Mutations in a minibinder against a phage tail protein

The target was a phage tail protein from Sphingomonadaceae.

Target sequence: MTDATTIDLRTVTLDTPVMRGEQTIASLQVRKPHGGELRGLSLSALLNLEYVALETLLTRVTIPPLIKQEVASLDPSDLIQLGSEIMDFLLPKAAKEALSPNG

Starting binder, an 82-residue minibinder: MSERTRENLRENKMQRRMLRRFYRWLRENGMSFKDYVRMIVGEDGEESPEELEARAEADAKEFEEMMEAVEEIDEEEERRAA

Predicted structure:
């Protein structure tokens, strides 16, 4: 049985839940992308929170996986929050610690 | 760099702070953004060294443009606050 704690996950509570038929997705998890999943994506575009880059990556790393149409309907604040979690995975720990609220 | 992207940078102070600290971290570690791209995207063995270099170079150019915009926006805010 694989230990789930070996996968770095970030939980994001959505300000505007995603409606998927009978399901309401009020929160979702973002996992750390593997290098292969970044293939074809611009790292600078992701760091700049550019929509097309975020859309592509979010369909790959969200749990449950969002589809592009769902990403397109995200509340802007939720999109930015998800992008921030991706940036957090992509930046070195030292840069992230410098941005902690205690600074 | 698009006007929409620049507007997003202007509106997101936390993003700009994160980017500035990351840029400083690169310099403190003697690492270029190209080096960082290679490290993160790295060693699947699926890209030739030349292909990875071309990609990292393109990303680095976009990153430098972004950081120039970040600096300009920060200066604008500083002058408005004065």
């Amino acid at each position: 049985m694989t230990d789930a704690t070996t996968i770095d996950l970030r939980t994001v509570t959505l300000d505007t839940p995603v409606m998927r038929g009978e399901q309401t997705i009020a929160s979702l998890q973002v996992r750390k992308p593997h290098g292969g999943e970044l293939r074809g994506l611009s790292l600078s575009a992701l760091l700049n929170l550019e929509y097309v880059a975020l859309e592509t990556l979010l369909t790959r790393v969200t749990i449950p996986p969002l589809i592009k149409q769902e990403v397109a309907s995200l509340d802007p604040s939720d999109l930015i929050q998800l992008g921030s979690e991706i940036m957090d995975f992509l930046l070195p720990k030292a840069a992230k610690e410098a941005l902690s609220p205690n600074g | 760099m698009s006007e929409r992207t620049r507007e997003n940078l202007r509106e997101n102070k936390m993003q700009r702070r994160m980017l500035r600290r990351f840029y400083r971290w690169l310099r403190e570690n003697g690492m270029s953004f190209k080096d960082y791209v290679r490290m993160i995207v790295g060693e699947d063995g699926e890209e030739s060294p030349e292909e990875l270099e071309a990609r990292a170079e393109a990303d680095a150019k976009e990153f430098e443009e972004m950081m120039e915009a970040v600096e300009e926006i920060d200066e604008e805010e500083e002058r408005r606050a004065a």

All structures and binding outcomes below were computed, and none was measured.

Had the binder taken on R21V+F63H, the predicted result would have been a loss of binding. R21, in helix 2, had rested on target A98, while F63, in helix 4, had grazed target S44 and L47. The variant had no reliable pose, so neither mutation could be singled out, and the starting design remained the parent.

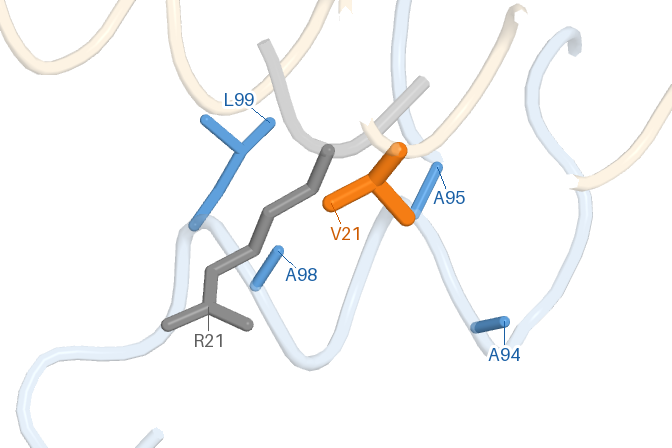
R21V beside target A94, A95, A98 and L99, with the old side chain in gray, the new one in orange and target residues in blue. Throughout, dashed lines are the polar contacts of just the one model drawn; a bond that most other predictions lack is treated as absent in the text.

For N8R, predicted affinity showed no real departure from the parent. N8, in helix 1, had no steady partner, and arginine only brushed target N48, L49 and E50, forming no salt bridge. Binder T5 and R21 lost their packing on target N48 and A98, respectively. The mutation was not kept.

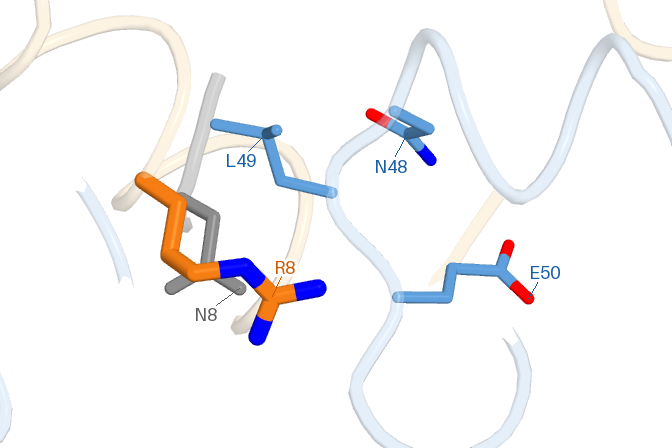
N8R near target N48, L49 and E50.

The variant V41I+D59T was classed as affinity-reducing in the predictions and was set aside. V41, in helix 3, had lain at the edge of target G35 and L38. D59, in helix 4, had hydrogen-bonded to target S42 and the backbone of L43. Threonine lacks the carboxylate suited to those bonds, and isoleucine adds bulk, but without a dependable pose either could have been responsible.

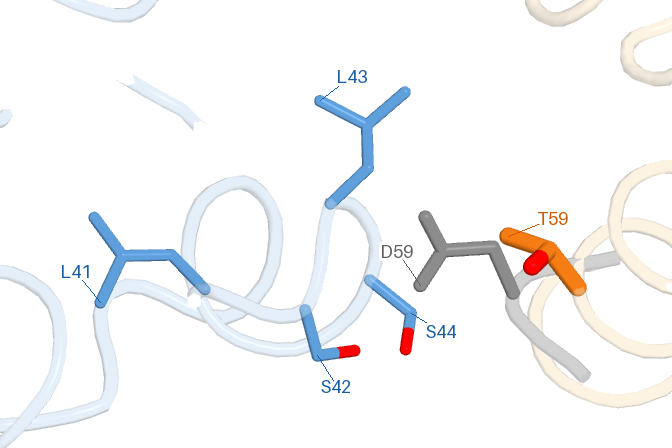
D59T beside target L41, S42, L43 and S44.

Once Q15I+E62A was made, the modelled interaction was strengthened, and this variant became the parent. Q15, in helix 2, had bonded to the backbone of target L47 and packed against L49 and M87; isoleucine lay against N48 and L49 instead. In helix 4, alanine gave up the hydrogen bond from E62 to target S44. Meanwhile, binder T5 gained a hydrogen bond to target E50, and binder N8 one to the backbone of target N48. A branched hydrophobe at 15 may have helped seat helix 1, though the two mutations were not separated.

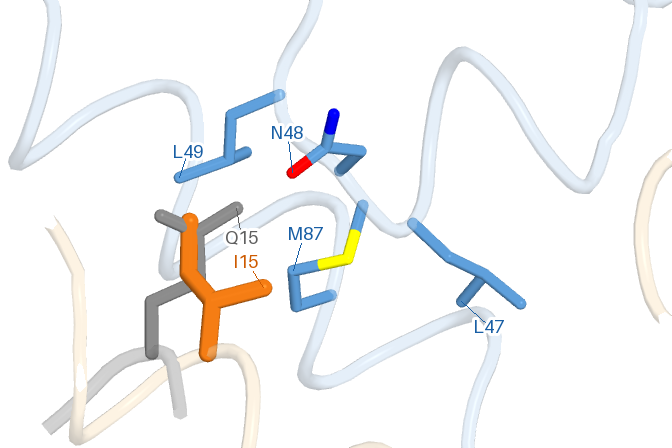
Q15I among target L47, N48, L49 and M87.

After R21A, the binder showed about the same predicted affinity as the parent, which was retained. Arginine had formed a salt bridge with target E97 and packed on A98, whereas alanine hardly reached A94, A95 and A98. The salt bridge apparently contributed little, as is common where charges remain exposed to water.

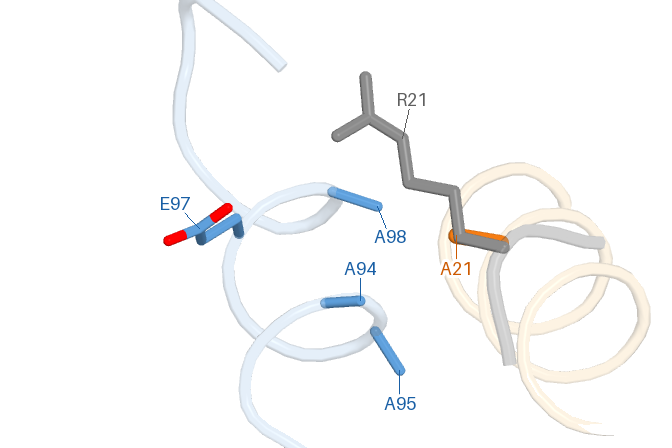
R21A opposite target A94, A95, E97 and A98.

With T5A+E47M+R55L, the expected result was improved binding, and all three were carried forward. In helix 1, alanine lost the threonine's hydrogen bond to target E50 but kept a backbone bond to N48. In the loop before helix 4, methionine packed on target R39, which glutamate had only skimmed, and binder E46 gained a backbone bond to that arginine. In helix 4, leucine surrendered the bonds from R55 to the backbone of target L38 and L41. Methionine suits the aliphatic stem of an arginine, so that contact may have outweighed the losses, but no mutation was isolated.

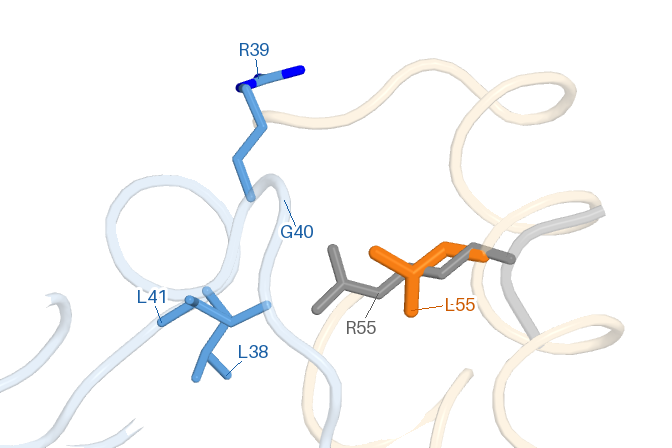
R55L beside target L38, R39, G40 and L41.

The prediction for V41A was an improvement over the parent, and the mutation was adopted. Alanine packed on target L38 just as valine had, while binder D44 lost a bond to the backbone of target G35 and binder M66 left target N48. These contacts did not explain the gain. A small side chain may fit better here, or alanine may have steadied helix 3; both ideas agreed with the earlier decline of the variant containing V41I.

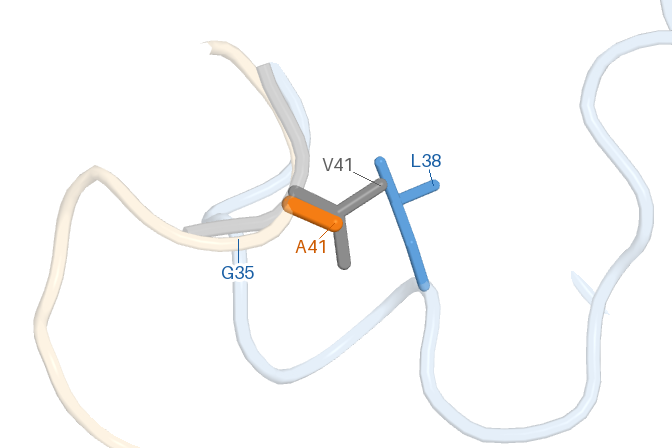
V41A next to target G35 and L38.

M18F+W25Q was classed as strongly affinity-reducing by computation and was discarded. Both positions lay in helix 2. M18 had reached target L47, L91 and L99, whereas phenylalanine met M87 and L91. W25 had packed on target P92, whereas glutamine met A95. Contacts also shifted in helices 3 and 4. Rigid bulk at 18, the loss of an aromatic ring against proline, or both may have spoiled the fit to this nonpolar surface.

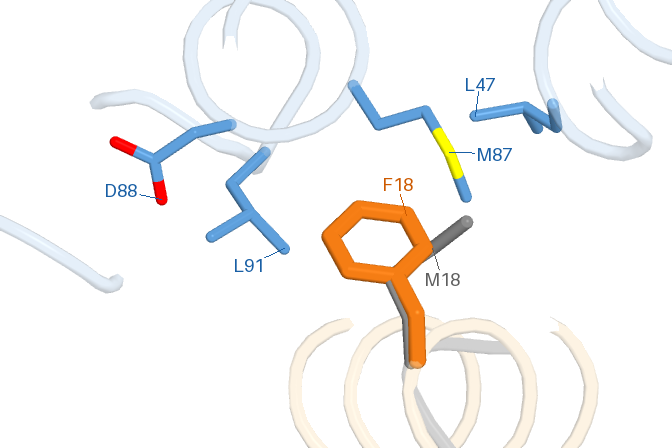
M18F with target L47, M87, D88 and L91, the old binder laid onto the new pose.

Once F63I was made, the predicted interaction was weakened, so the parent stood. Isoleucine packed on target S44, but the backbone hydrogen bonds to S44 from binder positions 63 and 59 both disappeared. A beta-branched residue may have shifted helix 4 enough to break them. The earlier variant containing F63H had also declined, consistent with a preference for phenylalanine.

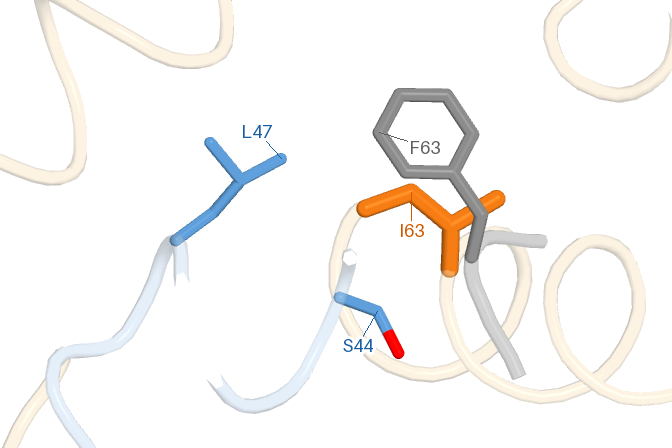
F63I beside target S44 and L47.

After L9F, the binder showed a large loss in predicted affinity, and leucine was retained. Either side chain, projecting from helix 1, packed on target N48. With phenylalanine, however, binder A5 and N8 lost their hydrogen bonds to that asparagine. The larger ring probably held the helix out of bonding position.

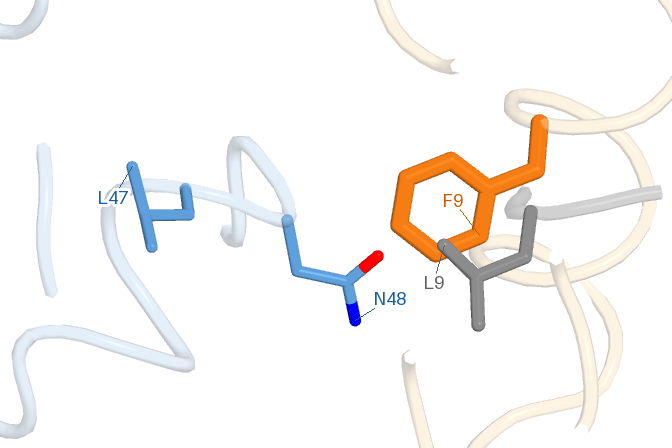
L9F beside target L47 and N48.

Had the binder acquired N8K+M47E, the expected result would have been a severe loss of binding, and neither mutation was kept. N8 had bonded to both the side chain and backbone of target N48, and M47 had covered target L38 and R39. No trustworthy pose emerged. Lysine cannot reproduce an amide's bonding, and glutamate offers less nonpolar surface, so either could have mattered. The earlier tolerance of N8R came from a parent in which N8 had no partner.

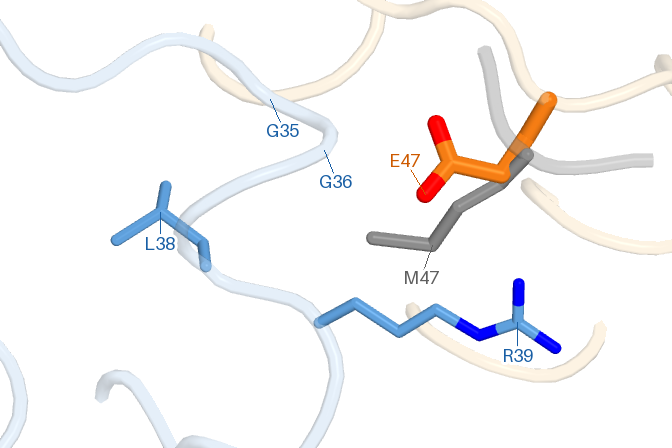
M47E near target G35, G36, L38 and R39.

For A5G+R21A, computed affinity stayed about level with the parent, which remained in place. Glycine preserved the bond to target N48, since it came from the binder's backbone. Alanine at 21 again gave up most of the contact with target A98. Neither side chain appeared essential.

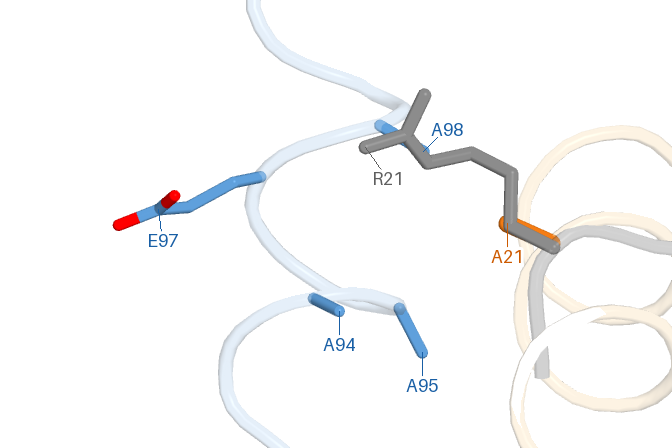
R21A facing target A94, A95, E97 and A98.

The predictions classed R21M+D59K as strongly affinity-reducing, and it was dropped. R21 had packed on target A98, while D59 had been bonding to target S42, S44 and the backbone of L43 and S44. The variant could not be placed with confidence. Because position 21 had twice tolerated alanine, D59K was the likelier cause: lysine is longer, oppositely charged and unable to accept those hydrogen bonds.

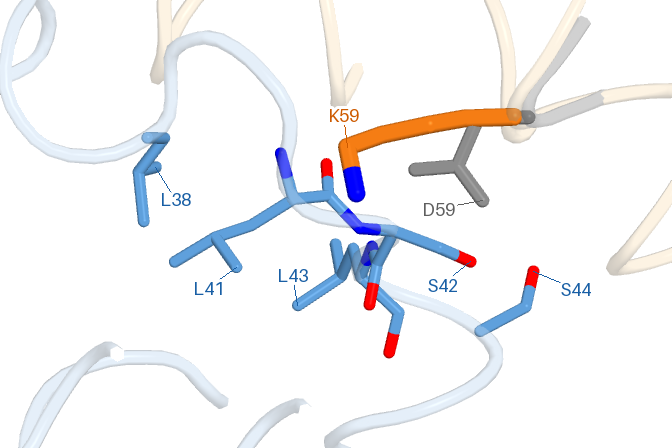
D59K with target L38, L41, S42, L43 and S44, the variant laid onto the parent's pose.

Once F33W+I40T was made, the modelled interaction was badly undermined, and the parent was kept. In helix 3, tryptophan retained the phenylalanine's contact with target L43 and added L47. Threonine scarcely touched target L38 and L43, against which isoleucine had packed. A smaller, polar residue at 40 plausibly left those leucines poorly covered, although crowding by tryptophan could not be excluded.

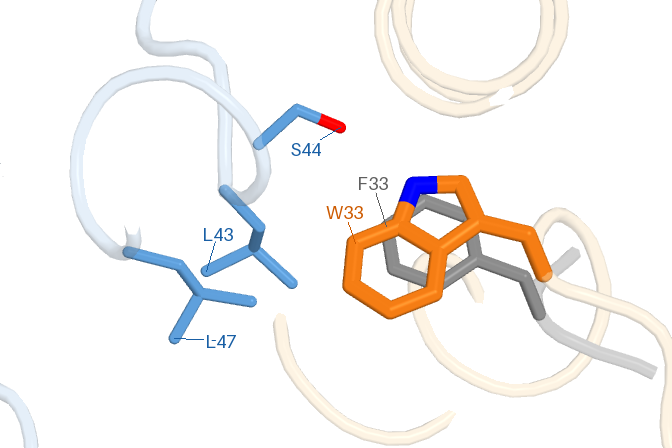
F33W beside target L43, S44 and L47.

After I15Y, predicted affinity fell far below that of the parent, and isoleucine stayed. Tyrosine bonded to the backbone of target L47 and N48 and packed on L47 and M87, replacing the isoleucine's packing on N48 and L49. As with L9F, binder A5 and N8 lost their bonds to target N48. The new contacts seemingly came at the cost of displacing helix 1.

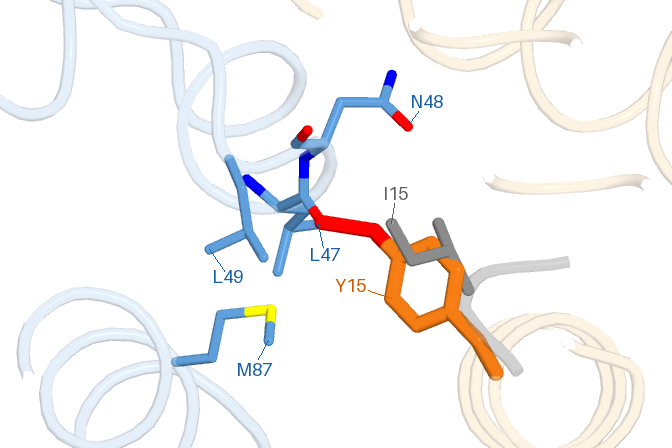
I15Y among target L47, N48, L49 and M87.

With R17P+I40M, the predicted result was improved binding, and the variant became the parent. Proline, in helix 2, lost the arginine's contact with target A98 and found no other. Methionine packed on target L90 in place of L38 and L43. Binder R21, E51 and M66 gained packing on target A95, R39 and N48, respectively, while binder N8 lost one bond to N48. The reach of a flexible hydrophobe at 40 offered one explanation, but proline could also have adjusted the helix.

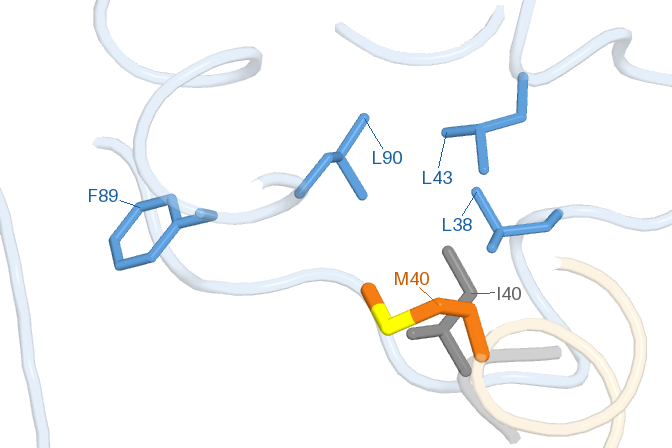
I40M among target L38, L43, F89 and L90.

That variant, carrying T5A+Q15I+R17P+I40M+V41A+E47M+R55L+E62A, was the best overall. It had a confidently modelled interface and far better predicted binding than the starting design.

Final sequence: MSERARENLRENKMIRPMLRRFYRWLRENGMSFKDYVRMMAGEDGEMSPEELEALAEADAKAFEEMMEAVEEIDEEEERRAA

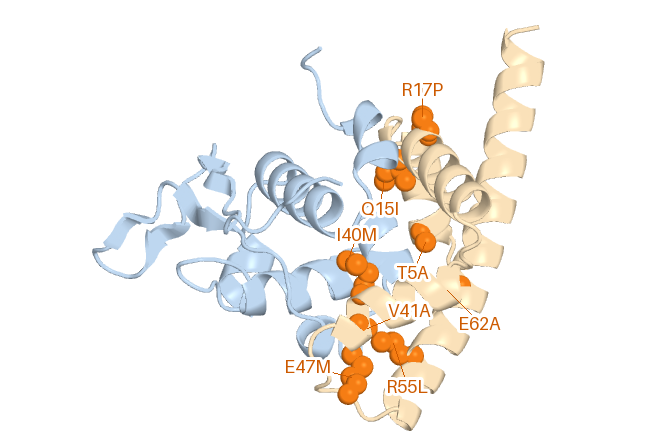
The final complex, with the target in pale blue, the binder in pale orange and side chains that differ from the start as orange spheres.

The predictions favored a nonpolar core, with binder M18, L19, F22, W25, F33, Y36, V37 and M40 covering target L43, L47, L90, L91 and P92. Beside target L38 and R39, they favored alanine at binder position 41 and, less certainly, methionine at 47. They also favored keeping two hydrogen-bonded sites: binder D59 and F63 against target S42 to S44, and binder N8 and the backbone at 5 against target N48, flanked by aliphatic L9 and I15. Side chains at 5 and 21 could be trimmed with little predicted effect. The changes to avoid were aromatic residues at 9 or 15 and isoleucine at 63, and probably also replacement of D59 or polar residues at 25 and 40.